# Mutating a minibinder against a putative restriction endonuclease domain

The target was a putative restriction endonuclease domain-containing protein from Pseudomonadota, and the sequence used may be one domain of it.

Target sequence: MRWAELCNDPLLRDLPGKVELNAYGTIELSPASTRHARLQAAIAQAFFQLPGGAAMTECAIVTQDGVRVPDVAWASPAFIARHGDSTPLPQAPEICVEVRSPSNTDEEMAMKTRAYLAAGAVEVWIVSEAGALQVFDADSEQPASRYGVRLALPAAAPR

Starting minibinder, 65 residues: MEPYLRLDIDDNGNIVLTFRFGNGEIRKIIIKIDPDFSPEEREKVYELARSIIKLFLEAFERENQ

Backbone model:
Amino acid sequence: MRWAELCNDPLLRDLPGKVELNAYGTIELSPASTRHARLQAAIAQAFFQLPGGAAMTECAIVTQDGVRVPDVAWASPAFIARHGDSTPLPQAPEICVEVRSPSNTDEEMAMKTRAYLAAGAVEVWIVSEAGALQVFDADSEQPASRYGVRLALPAAAPR
Amino acid sequence: MEPYLRLDIDDNGNIVLTFRFGNGEIRKIIIKIDPDFSPEEREKVYELARSIIKLFLEAFERENQ
């Protein structure tokens, strides 16, 4: 199945949760917890520290492993000028963020990280539900993002 | 061709919906279930699966009318 067919299908276009296509064209739905939603919102808000550009949620990206949707992305002004309203995006924005849920295996996270980087991302961020941050670039995991964004992630569930 | 609808649970506990239309087209939807979901949260995911099934069954009926 192609992304445009999914988006225009009256049975499929309003499916709740994050919708992706895997490399086989299977539709994957990922319902998320409230904790996941709070982390996504906090990360999107933190991207307002960056000069210009756009924070995005639910942006679909063509990758080698299907059409993948990062939980949060940030795109530079140059990226926006180049790709604008393309759906799906033919290249990954500079920062692609995945909030890792317990349903995600290490192999899934590694696949998405490689897929976003191969699609042109400068950095891929993996954020645990506890709020721990890992940053990867084309070379390896890095001790910090080159973009200097400070995260103020909400605390884990109260006692 | 015979249309059908199938619901399976895979080895990871995810819901797998398979729809075959009369023209032979197959659509497959995987609904992921977080293993840490409460029973109430799981039931909401099952309600989602039932809603998707209902939409496809209604579409099958229109094709036959």

The site comprised a target strand (T26 to S30), the loop residues just after it, an N-terminal region (M1 and D9 to P16), and a loop at S101 to S103. The binder paired its third strand with the target strand and laid its helix against target L11, L12, L15 and P16. All structures and outcomes were predicted, and none was tested by experiment. A script chose the mutations, and each mutant was compared with its parent, the best design up to that point.

## 1. P35T and V45M

Binder P35, in the loop after the third strand, rested against target P102 and S103, while V45 in the helix had no consistent contact. With P35T and V45M, computed binding was essentially unchanged, and the parent was kept. T35 only grazed the target loop. M45 reached target P31, but binder I31 lost its contact there, so gains and losses may have cancelled.

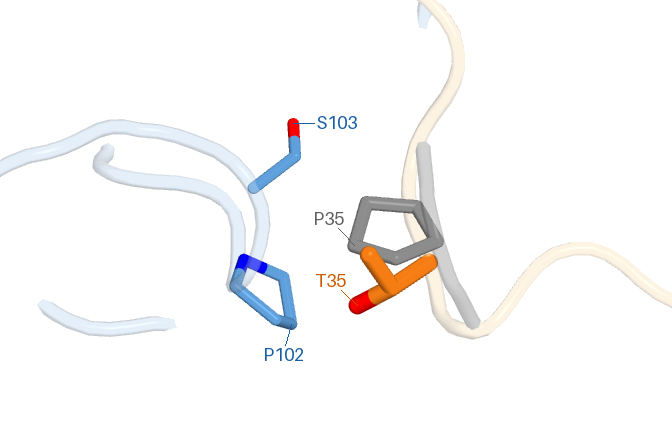
P35T beside target P102 and S103, with the old side chain gray, the new one orange and target residues blue. These views use one predicted model apiece and draw its polar contacts as dashes; the description keeps to bonds found in a majority of the models.

## 2. L55R

L55 in the binder helix only brushed target L11. The L55R mutant ranked higher and became the parent. R55 packed against target L11 and hydrogen-bonded to the backbone of target L11 and R13. Arginine probably suited this loop because its long stem can lie along a leucine while its tip donates hydrogen bonds to exposed carbonyls.

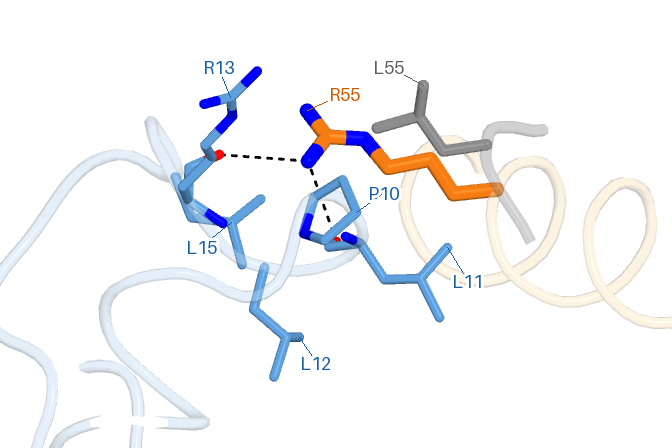
L55R with target P10, L11, L12, R13 and L15.

## 3. I29T and L48M

Binder I29, in the third strand, packed against target I27 and L29, and L48 in the helix lay on target P16. Together, I29T and L48M were expected to reduce affinity sharply, and the mutant was discarded. No reliable binding pose emerged. A smaller, polar threonine may have weakened the hydrophobic packing between the strands, though the methionine could also have contributed.

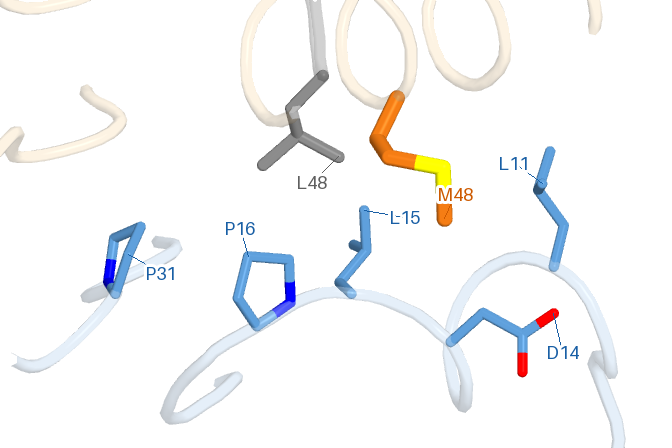
L48M with target L11, D14, L15, P16 and P31.

## 4. K28R

Binder K28 lay against target T26 and formed a backbone hydrogen bond with target I27. K28R ranked level with the parent and was not adopted. Arginine kept both contacts, as might be expected for an exchange of long, basic side chains that left the main chain free to pair.

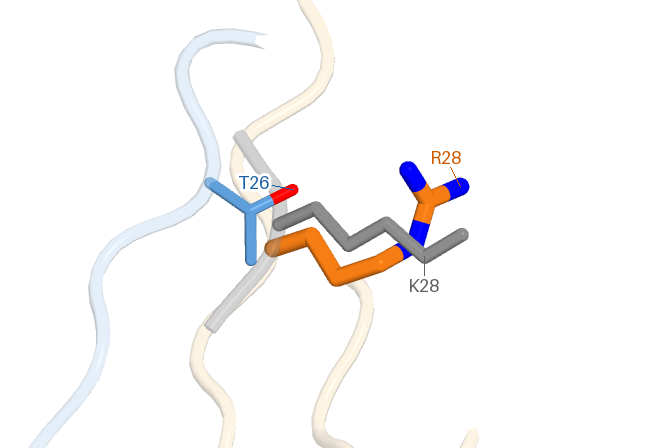
K28R next to target T26.

## 5. I30T and F37W

Binder I30 packed on target T26 and paired through its backbone with target I27 and L29, while F37 in the loop made marginal contact with target P31. Computed binding went down with I30T and F37W, so the parent stayed. T30 preserved the pairing but lost the T26 contact, and W37 settled against target P31. Either the lost packing or the bulk of tryptophan could have been responsible.

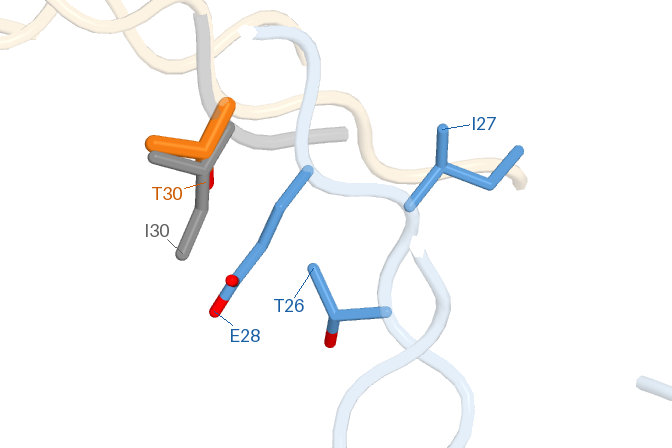
I30T with target T26, I27 and E28.

## 6. I31G and D36N

Binder I31 ended the third strand against target P31. In the following loop, D36 touched target P102 and made a backbone hydrogen bond to target R159. The mutant carrying I31G and D36N ranked far lower and was dropped. It could not be placed with confidence. Glycine removes a hydrophobic side chain and loosens a strand, while asparagine removes a negative charge near the target arginine, so both were plausible causes.

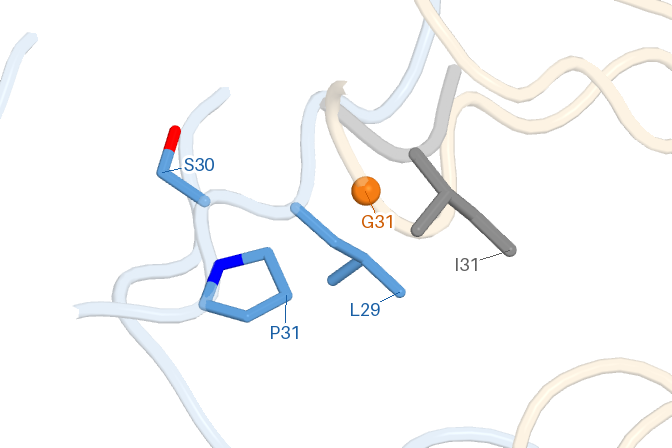
I31G with target L29, S30 and P31, the mutant overlaid on the parent's pose.

## 7. I30Q

I30Q alone replaced the binder isoleucine that touched target T26 and paired with target I27 and L29. Computed binding held steady, and the parent was retained. Q30 lost the T26 contact but kept the backbone hydrogen bonds. That side-chain contact therefore appeared dispensable, and its loss was unlikely to explain mutant 5 by itself.

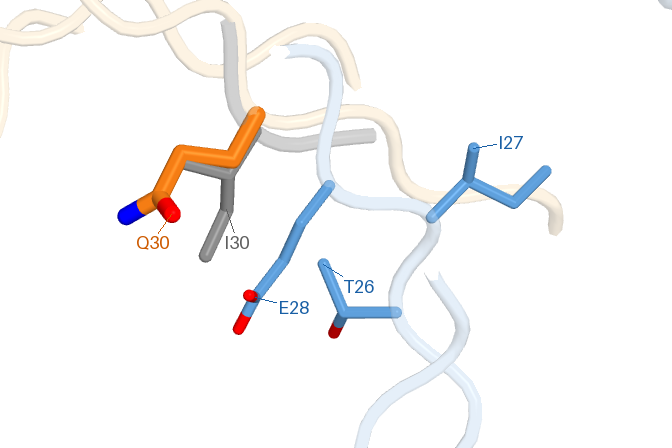
I30Q with target T26, I27 and E28.

## 8. I52V and R55L

In the binder helix, I52 packed on target L15, and R55 held target L11 and the backbone of L11 and R13. I52V with the reversion R55L was expected to reduce affinity and was not kept. V52 touched target L15 and P16, but L55 merely skimmed the loop. The pose shifted, gaining some packing elsewhere while losing the bond from binder K28 to target I27 and the contact of binder D34 with target P102. Given mutant 2, losing the arginine probably accounted for at least part of the decline.

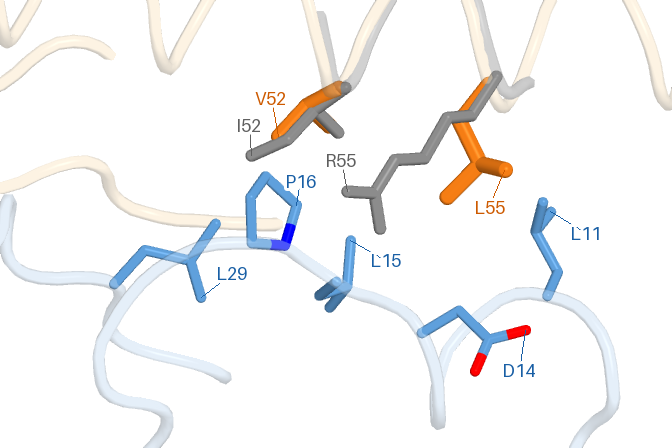
R55L and I52V with target L11, D14, L15, P16 and L29, the parent binder overlaid on the new pose.

## 9. I30V and R55M

I30V shortened the binder side chain on target T26, and R55M replaced the arginine bonded to the target backbone at L11 and R13. This mutant ranked lower, leaving the parent in place. V30 kept the strand pairing without touching T26, while M55 packed on target L11 but made no hydrogen bonds. Since Q30 had given up the same contact harmlessly, the missing arginine bonds were the likelier cause.

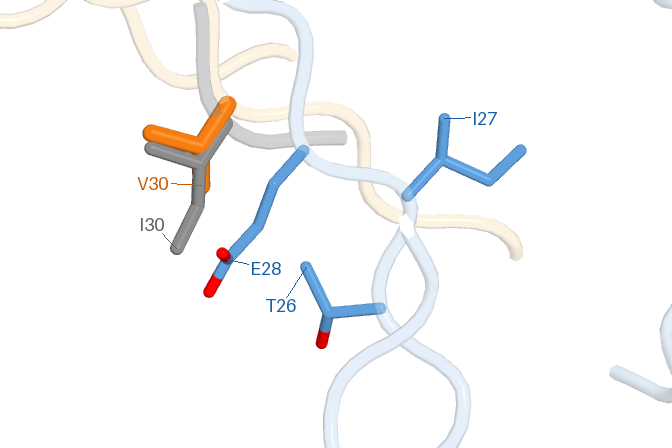
I30V with target T26, I27 and E28.

## 10. N12G and I30P

Binder N12, in a loop, scarcely reached target T105, whereas I30 touched target T26 and paired with target I27 and L29. With N12G and I30P, computed binding went down steeply, and the mutant was set aside. No dependable pose was found. Proline lacks a backbone NH and fits poorly in a paired strand, making it the stronger suspect, although N12G was never tested alone.

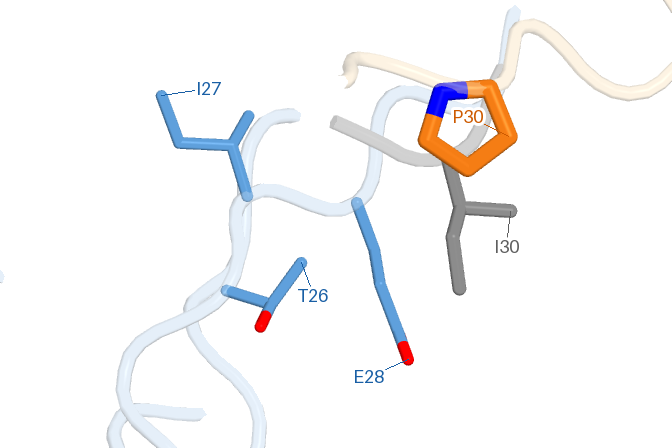
I30P with target T26, I27 and E28.

## 11. D34F and R55K

Binder D34 touched target P102 and sat near the like-charged target E129, while R55 packed on target L11 and bonded to the adjacent backbone. D34F and R55K together ranked lower and were not carried forward. F34 made only glancing contacts, and binder K32 lost its packing on target S30. K55 still lay on target L11 but formed no backbone bonds, suggesting that positive charge alone could not replace arginine's branched tip. The phenylalanine may have added to the loss.

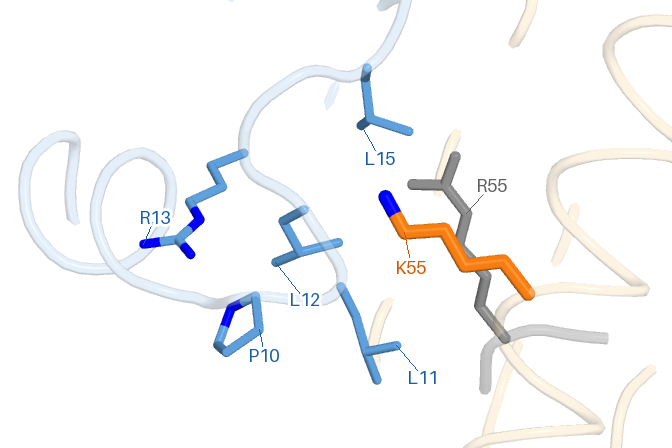
R55K with target P10, L11, L12, R13 and L15.

## 12. R27Y and P35S

In the parent, R27 of the binder's third strand only lightly touched target D9, L12 and I27, and P35 rested on target P102 and S103. R27Y with P35S was expected to enhance affinity, and this mutant became the parent. Y27 packed against target M1, D9, L11 and L12 and hydrogen-bonded to D9, a ring and hydroxyl apparently suiting this mixed patch. S35 hardly touched the target, but binder D34 exchanged its P102 contact for hydrogen bonds to target S101 and S103. Removing the proline may have let the loop adjust, so either mutation could have helped.

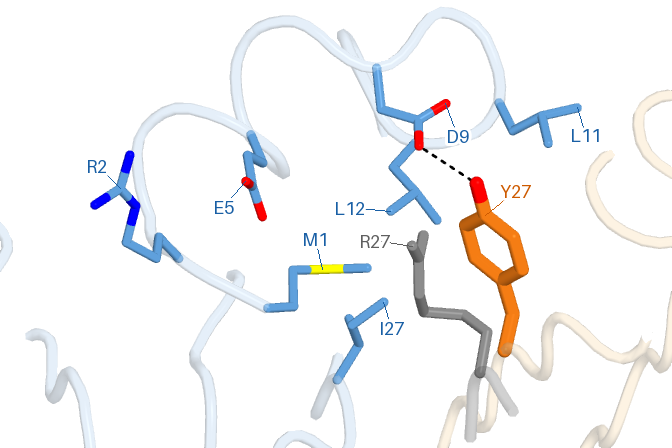
R27Y with target M1, R2, E5, D9, L11, L12 and I27.

## 13. L48F and F56L

In the binder helix, L48 lay on target P16, and F56 covered target L11 and L12. L48F and F56L sent computed binding down by a large margin, and neither was kept. F48 extended its contacts to target L29 and P31, but L56 barely reached target L11. Binder Y27 also lost its hydrogen bond to target D9 and its packing on L11 and L12. The F56 ring may have supported that whole cluster, or the bulkier F48 may have displaced it.

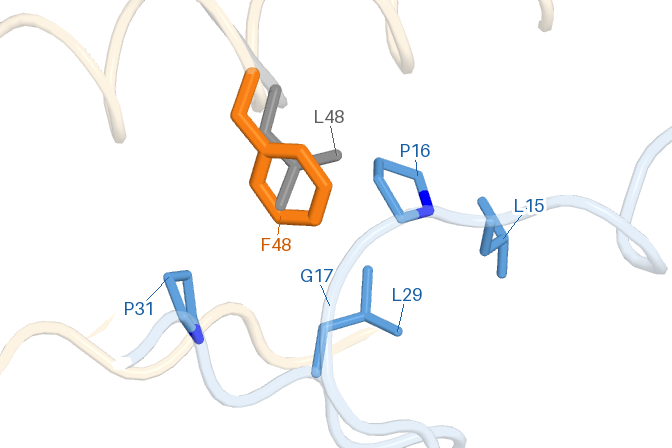
L48F with target L15, P16, G17, L29 and P31.

## 14. K28R

K28R was applied to the current parent, where binder K28 still touched target T26 and paired with target I27. Expected affinity was about the same, so lysine remained. R28 reproduced both contacts, again suggesting that the two basic residues were interchangeable here.

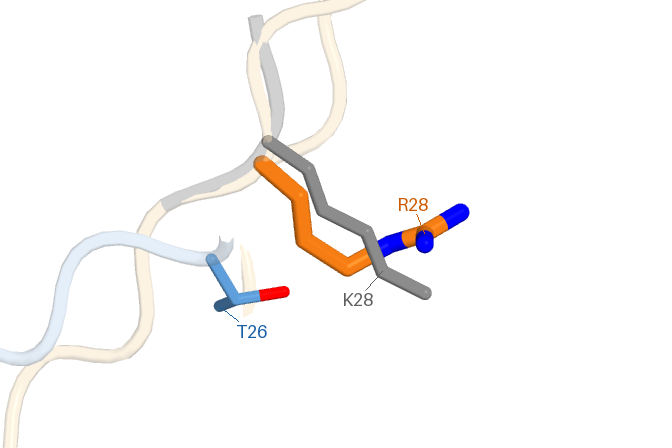
K28R beside target T26.

## 15. K32Y and L48I

Binder K32, just past the third strand, formed salt bridges with target E28 and E108, packed on target L29 and S30, and made a backbone bond to L29. L48 lay on target P16. The mutant with K32Y and L48I ranked higher and replaced the parent. Y32 kept the backbone bond and both packed on and hydrogen-bonded to target E28, while I48 touched target P16 and P31. Binder I31 gained contact with target L29, and binder D36 formed a salt bridge with target R159. These additions may have outweighed the lost lysine salt bridges, but the two mutations were not separated.

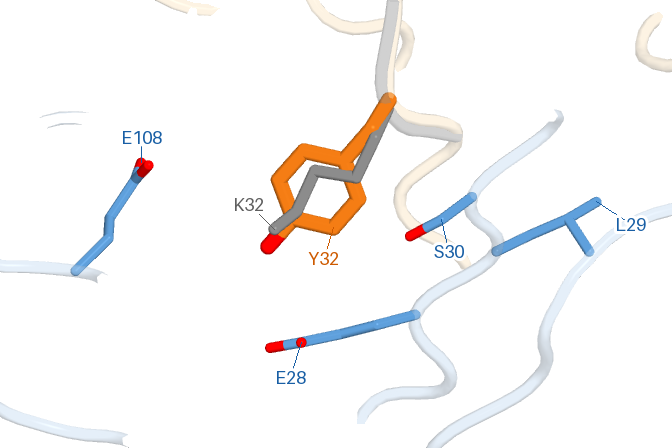
K32Y with target E28, L29, S30 and E108.

## 16. I29L and R55F

Binder I29 packed on target I27, and R55 still held target L11 and the backbone of L11 and R13. I29L with R55F was expected to reduce affinity greatly, and the parent stood. The prediction gave no trustworthy pose. Phenylalanine cannot donate arginine's hydrogen bonds, and leucine favors strands less than isoleucine does. Other replacements of R55 had retained a pose, so the ring or I29L probably imposed a further cost.

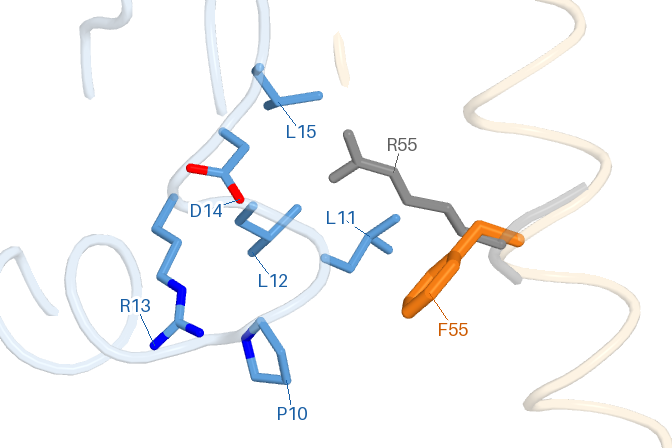
R55F with target P10, L11, L12, R13, D14 and L15.

## The final design

Mutant 15 was the best overall, carrying R27Y, K32Y, P35S, L48I and L55R. It ranked far higher than the starting design, and its interface was predicted with confidence.

Final sequence: MEPYLRLDIDDNGNIVLTFRFGNGEIYKIIIYIDSDFSPEEREKVYEIARSIIKRFLEAFERENQ

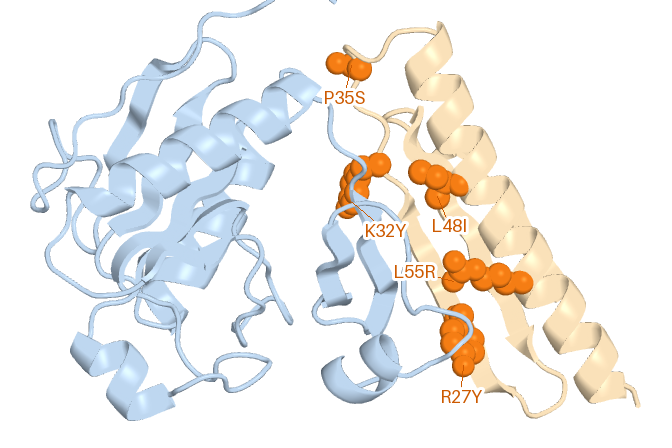
The final complex, with the target pale blue, the binder pale orange and side chains that differ from the start as orange spheres.

## What the predictions favored

The predictions favored an intact strand pairing, with the backbone of binder positions 28, 30 and 32 bonded to target I27 and L29. Position 28 accepted lysine or arginine, and position 30 isoleucine or glutamine. Isoleucines at 29 and 31 supplied hydrophobic packing. Mutants that changed either one, or put proline at 30, lost their pose, although each carried a second mutation.

Around target L11 and L12, the best-supported preference was arginine at binder 55, the only residue tried there that bonded to the target backbone. Every mutant replacing it ranked lower. The favored design surrounded these leucines with aromatic F21, Y27 and F56, while aliphatic V45, I48 and I52 covered target L15, P16 and P31. Enlarging position 48 while shrinking 56 was strongly disfavored.

In the binder loop, the favored design used polar groups: Y32 against target E28, D34 against target S101 and S103 with a small serine at 35, and acidic D36, joined by helix residue E41, against target R159. Mutants with an added or enlarged aromatic side chain at 34 or 37 ranked lower, though neither change was tested alone.